Editing a minibinder against a Thauera transmembrane protein

The target is a transmembrane protein from Thauera, or possibly one domain of it: MRLRALACLLLVVSAVSGARGQAVPEHELKATYAYNFAALTQWPASARTSFNLCVLGDDELALAMRRLEGKVLHGRVVSAVPLAALSAIRDCDVLFVGAGEQANLSRIVDALGDAPVLTVSDAPSLQDVAIRIVPEGSRLAFEVDVERCRRAGLKPGAALLDLARKVRLPTD

The starting binder is a minibinder of 78 residues: MELYFAPTENEKEIIKIAYRFFKSQGYSEEEIVDLVDEAAKELVKKGLISENAEQMIRMLKKAGNKALLDFIKELLNE

Backbone model:
């Protein structure tokens, strides 16, 4: 019965489907992934009323993040924060680090210290982030560094870790 | 409300068709969540939804059956 229902559904969908819809722009997908990484991660308590999704070094992604403004994560209202400098990165809840920031990576790491900032990047050269987005054919895979999350006081959820292509566990 | 997924308009219709079809077949909402997750794998193989849409459906399912069901019900109320 279940297999037959699936087969019938496929026939119905095939009959009503026209040309495929256009693909979602890559920067909108990355923004959605960053938001969902945060949704599946736990933060320590915060006095801020906003949940800051920050972007450094990627203007198109910063623009895509604006579609997320006003949503609620962890009881806080999402704010999309385009950054031009390192002075505000400790005020982020999520910091997306673009490929253009490779020369600044050690300065970013030093400035963050153990602040509860979930670092995300899609640049192959930026490996010292909590979550790396990795293109994999026509989809985006990702890898989670649990030790970096732990140092920042962040706890990635089981659902996030189960979906990750690769997980780096704490050595402790 | 916690997770975000922005399917194309065509993908929204396909997800709604799947829910309505399985409901018409007498499946419970718990069963429909599992069937939609399974159907997404076959739909991507047929090229009827994107791999990213299938991955987002799986992400919602892994977050909990309620998360995927709530998302589908939000689509139905649009």
């Amino acid at each position: 019965m279940r297999l037959r229902a699936l087969a019938c559904l496929l026939l119905v969908v095939s009959a009503v489907s026209g040309a495929r819809g256009q693909a979602v722009p890559e920067h909108e997908l990355k923004a959605t992934y960053a938001y969902n990484f945060a949704a599946l991660t736990q933060w320590p308590a915060s006095a801020r009323t906003s949940f800051n999704l920050c972007v450094l070094g990627d203007d198109e992604l910063a623009l895509a993040m604006r579609r997320l403004e006003g949503k609620v994560l962890h009881g806080r209202v999402v704010s999309a924060v385009p950054l031009a400098a390192l002075s505000a990165i400790r005020d982020c809840d999520v910091l997306f680090v673009g490929a253009g920031e490779q020369a600044n990576l050690s300065r970013i790491v030093d400035a963050l210290g153990d602040a509860p900032v979930l670092t995300v990047s899609d640049a192959p050269s930026l490996q010292d982030v909590a979550i790396r987005i990795v293109p994999e054919g026509s989809r985006l895979a990702f890898e989670v560094d649990v030790e970096r999350c732990r140092r920042a006081g962040l706890k990635p959820g089981a659902a996030l870790l189960d979906l990750a292509r690769k997980v780096r566990l704490p050595t402790d | 409300m916690e997770l975000y997924f922005a399917p194309t308009e065509n993908e929204k219709e396909i997800i709604k068709i799947a829910y309505r079809f399985f409901k018409s077949q007498g499946y419970s909402e718990e069963e429909i969540v599992d069937l939609v997750d399974e159907a997404a794998k076959e739909l991507v193989k047929k090229g009827l939804i994107s791999e990213n849409a299938e991955q987002m459906i799986r992400m919602l399912k892994k977050a909990g059956n309620k998360a995927l069901l709530d998302f589908i019900k939000e689509l139905l109320n649009e």

The site has two main parts. Binder helices 1 and 2 lie against the target's greasy N-terminal helix, around A5, L9, L10 and V13. The binder's opening loop and helix 3 cover a second surface around target Y33, Y35, N36 and L40, bordered by L163 and the positively charged R139. All structures and effects on binding here are computed by a structure prediction model, so they are plausible guesses, not measured results.

Each candidate is made from the parent sequence, the best design so far, and compared with it.

The first candidate carries E42F in binder helix 2, where the glutamate rests against target L10. It ranks about level with the parent sequence and is not kept. The phenylalanine also lies on L10, while binder F22 loses touch with target L6. A larger, greasier side chain apparently finds little extra to grip here.

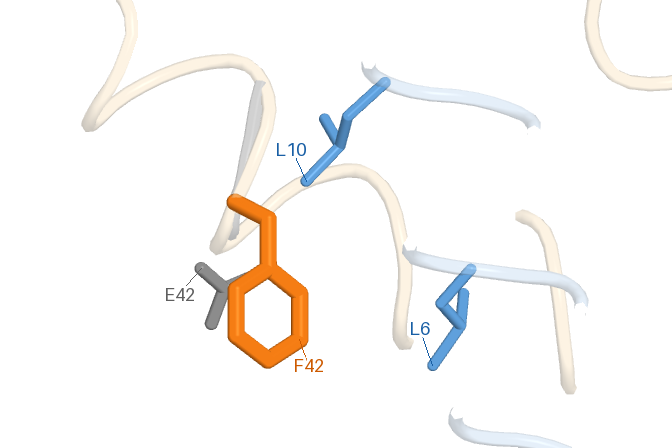
Binder edit E42F near target L6 and L10, with the old side chain gray, the new one orange and target residues blue. Throughout, dashed lines are the polar contacts of just the one model drawn; some don't hold up in repeat predictions, and the text doesn't count them.

The next candidate combines Y4W and I17V. In the opening loop, Y4 nestles among target T32, Y35, L68 and K71, and its backbone hydrogen bonds to N36. I17, in helix 1, only grazes target L9, V12, V13 and V16. The pair is predicted to bind far worse and is dropped. The model cannot place this binder reliably, so there are no new contacts to read. Tryptophan may be too bulky, or valine may weaken the helix, but the effects cannot be separated.

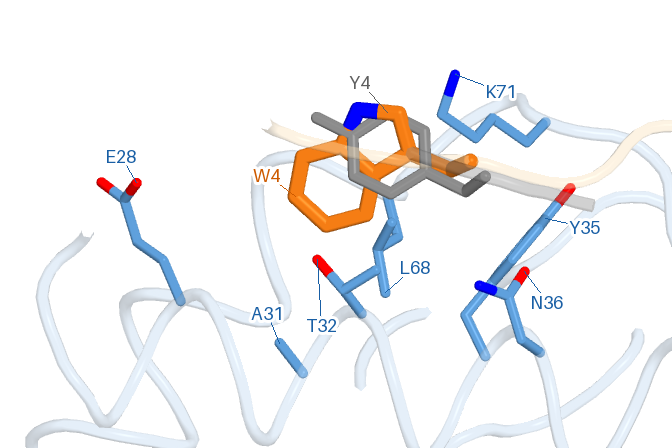
Binder edit Y4W among target T32, Y35, N36, L68 and K71.

Q55P replaces a helix 3 glutamine that lies against target Y33 and hydrogen bonds to it. This candidate comes out ahead in the prediction and becomes the parent sequence. Proline only brushes target Y33 and R139. Binder M59 gains contact with Y33, while binder N52 loses its hydrogen bond to that tyrosine and binder F22 leaves target L6. These contacts do not readily explain the gain, though proline may change how the early part of the helix sits.

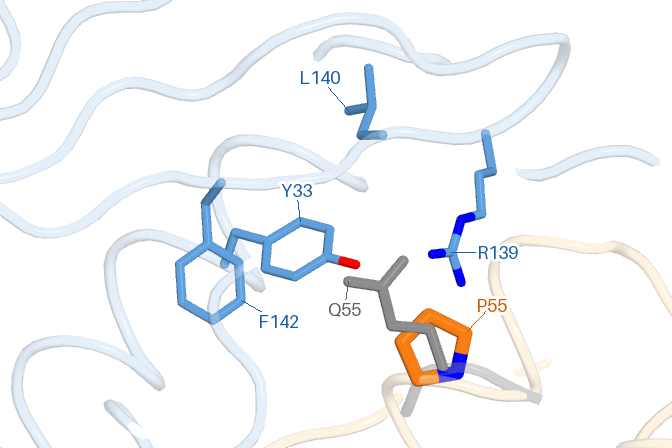
Binder edit Q55P beside target Y33, R139, L140 and F142.

L43V shortens a helix 2 leucine that touches target L10 and V13. The candidate ranks lower, so leucine stays. Valine scarcely reaches L10 and no longer meets V13, which suggests that this position needs length as well as hydrophobicity.

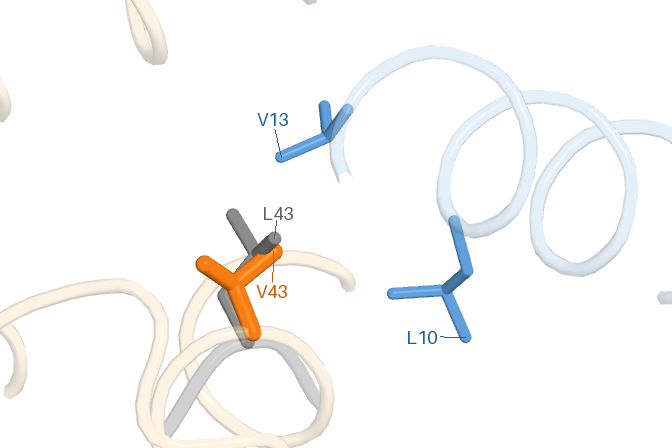
Binder edit L43V facing target L10 and V13.

P55R puts arginine in place of the proline that skims target Y33 and R139. By the model, the result is far less likely to bind, and proline is retained. The arginine lies on Y33 and hydrogen bonds to the backbone of target L163, but it also brings a positive charge close to R139. Repulsion probably outweighs the added contacts.

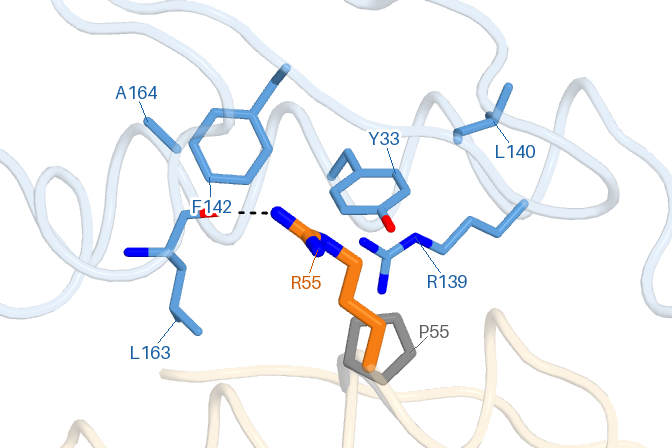
Binder edit P55R with target Y33, R139, L163 and their neighbors.

In the opening loop, L3F changes a leucine that sits against target N36 and L40. It comes out behind in the prediction and is set aside. Phenylalanine keeps N36 but misses L40, which binder M1 now touches, and binder M59 loses both N36 and L40. The rigid ring seems to disturb a patch that the loop shares with helix 3.

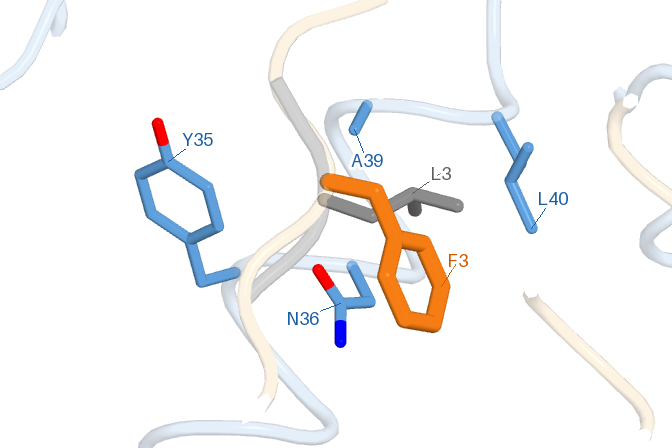
Binder edit L3F near target Y35, N36, A39 and L40.

N52S and P55D arrive together in helix 3. In the parent sequence, N52 touches target L29 and R139 and hydrogen bonds to the backbone of L140, while P55 makes only glancing contact with Y33 and R139. The candidate is predicted to bind better, and both edits are carried forward. Serine touches just L29, aspartate forms a salt bridge with R139, and binder F22 regains target L6. Pairing opposite charges is a plausible benefit, consistent with the arginine result, but this comparison cannot assign credit to either edit.

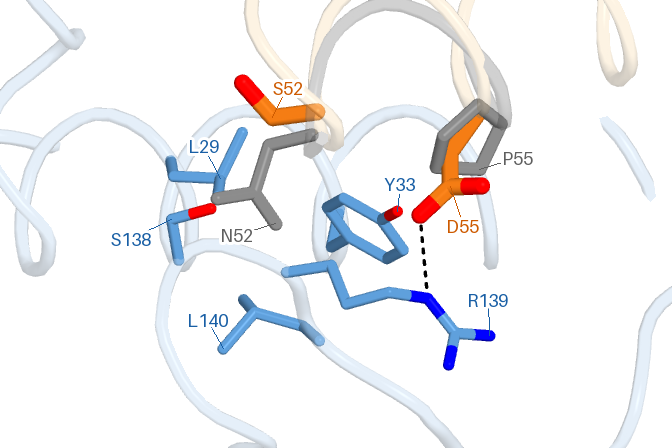
Binder edits N52S and P55D with target L29, Y33, S138, R139 and L140.

S52N exchanges the serine on target L29 for the original asparagine, leaving D55 in place. This candidate ranks lower, and the parent sequence keeps serine. Asparagine adds contact with target R139 and hydrogen bonds to the backbones of S138 and L140, yet the comparison shows that the model prefers serine alongside D55. Asparagine may crowd the region, or its bonds may not repay the cost of shedding water.

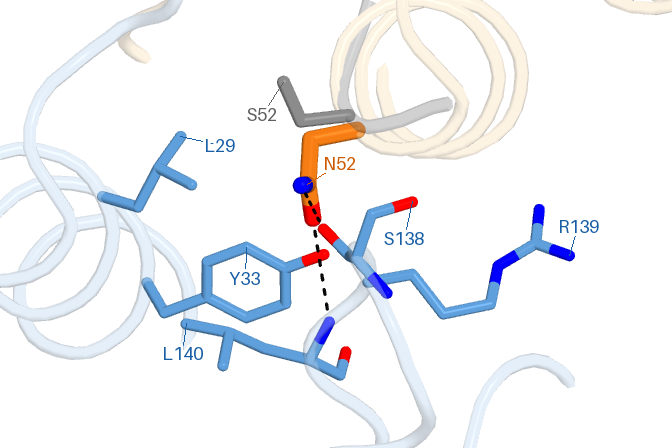
Binder edit S52N near target L29, Y33, S138, R139 and L140.

Y4M removes the loop's aromatic ring from among target T32, Y35, L68 and K71. The edit is predicted to weaken binding and is not adopted. Methionine preserves the backbone hydrogen bond to target N36 and most of the packing, but loses T32. A slim, flexible chain probably fills this space less well than tyrosine.

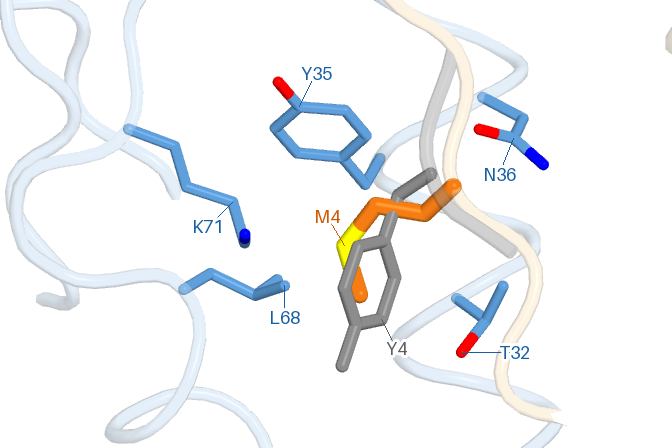
Binder edit Y4M among target T32, Y35, N36, L68 and K71.

Another candidate pairs E2D with M59V. E2, in the opening loop, hydrogen bonds through its backbone to target Y35, and M59 reaches from helix 3 to target N36, L40 and L163. The pair falls far behind in the prediction and is discarded. No trustworthy arrangement of the complex emerges. Valine is shorter than methionine and less suited to a helix, making it a reasonable suspect, but E2D may also contribute.

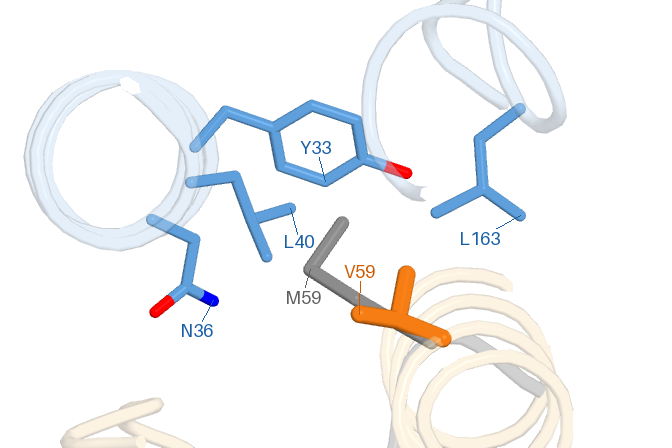
Binder edit M59V facing target Y33, N36, L40 and L163.

T8L and M56V alter a loop threonine that touches target Q22 and a helix 3 methionine that lies across target T32 and Y33. The candidate ranks far lower, so neither edit is kept. Leucine spreads over target Q22, A23 and V24, but valine hardly reaches L29, T32 or Y33, and binder M59 loses target L40. Looser packing under helix 3 may be the cost, although neither edit is tested alone.

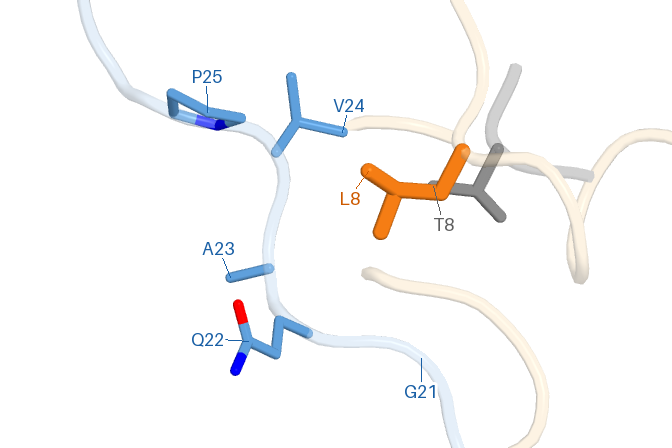
Binder edit T8L beside target G21, Q22, A23, V24 and P25.

F21K comes with A63L. F21, in helix 1, covers target A5, C8 and L9, while A63, in helix 3, lightly touches target A159. This design is much less likely to bind, by the model, and the parent sequence stands. Lysine retains only C8, and the new leucine meets target L40. Other contacts shift too: binder L43 loses target V13, binder D55 hydrogen bonds to target Y33, and binder R58 approaches the like charge of target R139. Placing a charge on a greasy helix is a likely penalty, though added bulk at position 63 could also matter.

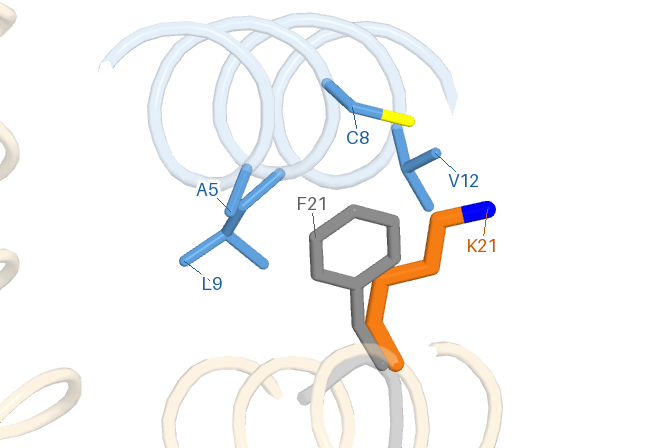
Binder edit F21K against target A5, C8, L9 and V12.

E51P replaces a glutamate near the start of helix 3 that hydrogen bonds to target S138 and leans on R139. The candidate ranks higher and becomes the parent sequence. Proline stays against R139, and a backbone hydrogen bond to that arginine replaces the bond to S138. Proline often suits the first turn of a helix, and here it may hold the backbone in a useful position.

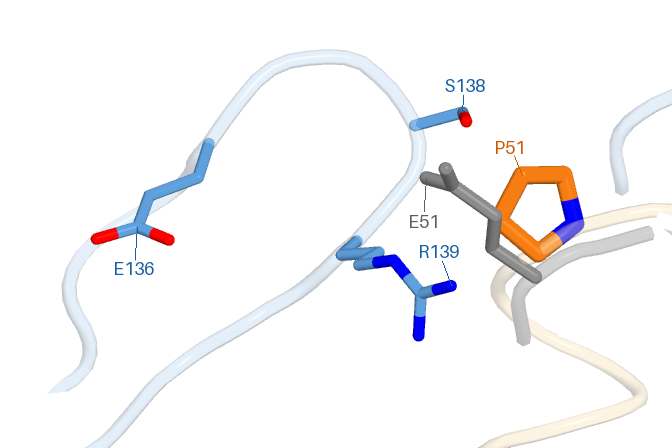
Binder edit E51P near target E136, S138 and R139.

L48K and D55Q change a loop leucine resting on target V13 and the aspartate paired with target R139. Together they are predicted to bind far worse, and both are dropped. Lysine still touches V13 and hydrogen bonds to the backbone of target V16, but binder G47 loses its backbone bond to target G21. Glutamine hydrogen bonds to target Y33 and the L140 backbone, and touches R139 without a salt bridge. The lost charge pair, the disturbed loop or both could be responsible.

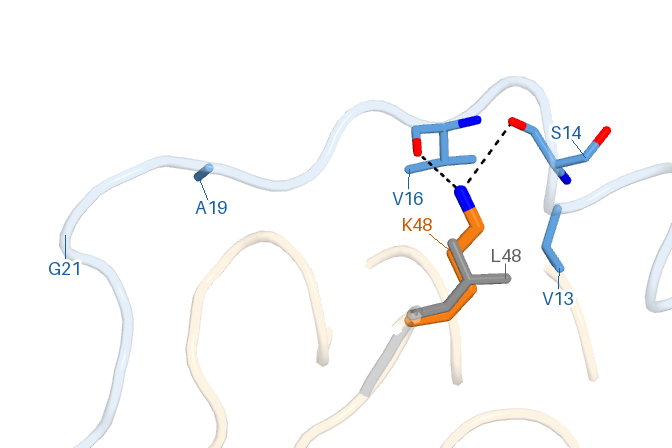
Binder edit L48K with target V13, S14, V16, A19 and G21.

S52N is now tried next to P51, again replacing the serine that touches target L29. It comes out behind in the prediction, so serine remains. Asparagine reaches target R139 and hydrogen bonds to Y33 and the backbones of S138 and L140, while binder R58 and K62 gain contact with target L163 and A159, respectively. The added contacts do not explain the decline, but the preference for serine holds in both backgrounds.

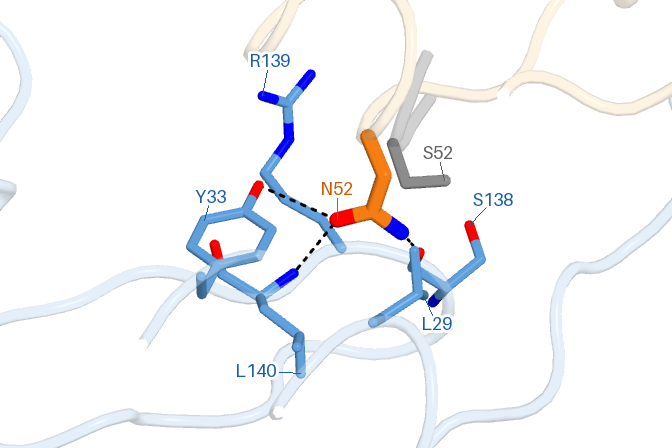
Binder edit S52N with target L29, Y33, S138, R139 and L140.

The best design overall differs from the start by E51P, N52S and Q55D. It is predicted to bind far better than the starting binder, and the model is confident of its interface.

Its sequence is: MELYFAPTENEKEIIKIAYRFFKSQGYSEEEIVDLVDEAAKELVKKGLISPSAEDMIRMLKKAGNKALLDFIKELLNE

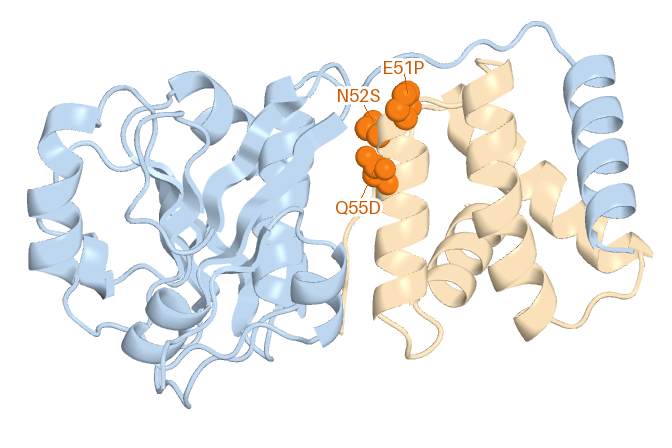
The whole final complex, with the target pale blue, the binder pale orange and the side chains that differ from the start as orange spheres.

The predictions favor a binder that preserves its hydrophobic packing while tuning the start of helix 3. Along the target's N-terminal helix, that means the reach of leucine at binder position 43 and probably nonpolar side chains such as F21 and L48. A ring at position 42 adds no evident benefit. On the surface around target Y33 to L40, the model prefers tyrosine at binder position 4 and leucine at position 3. The long side chains of binder M56 and M59 also appear worth keeping, although the evidence for them, as for F21 and L48, comes from paired edits.

Near target R139, the predictions favor proline at binder position 51, a small serine at 52 and probably a negative charge at 55. In the final model, binder E54 and D55 both form salt bridges with that arginine. The changes to avoid are a positive charge beside R139, shorter side chains at the packed hydrophobic positions, and a bulkier ring at position 3 or possibly 4. Extra hydrogen bonds are a poor guide at this site, since asparagine at 52 and glutamine at 55 both make them in designs that rank lower.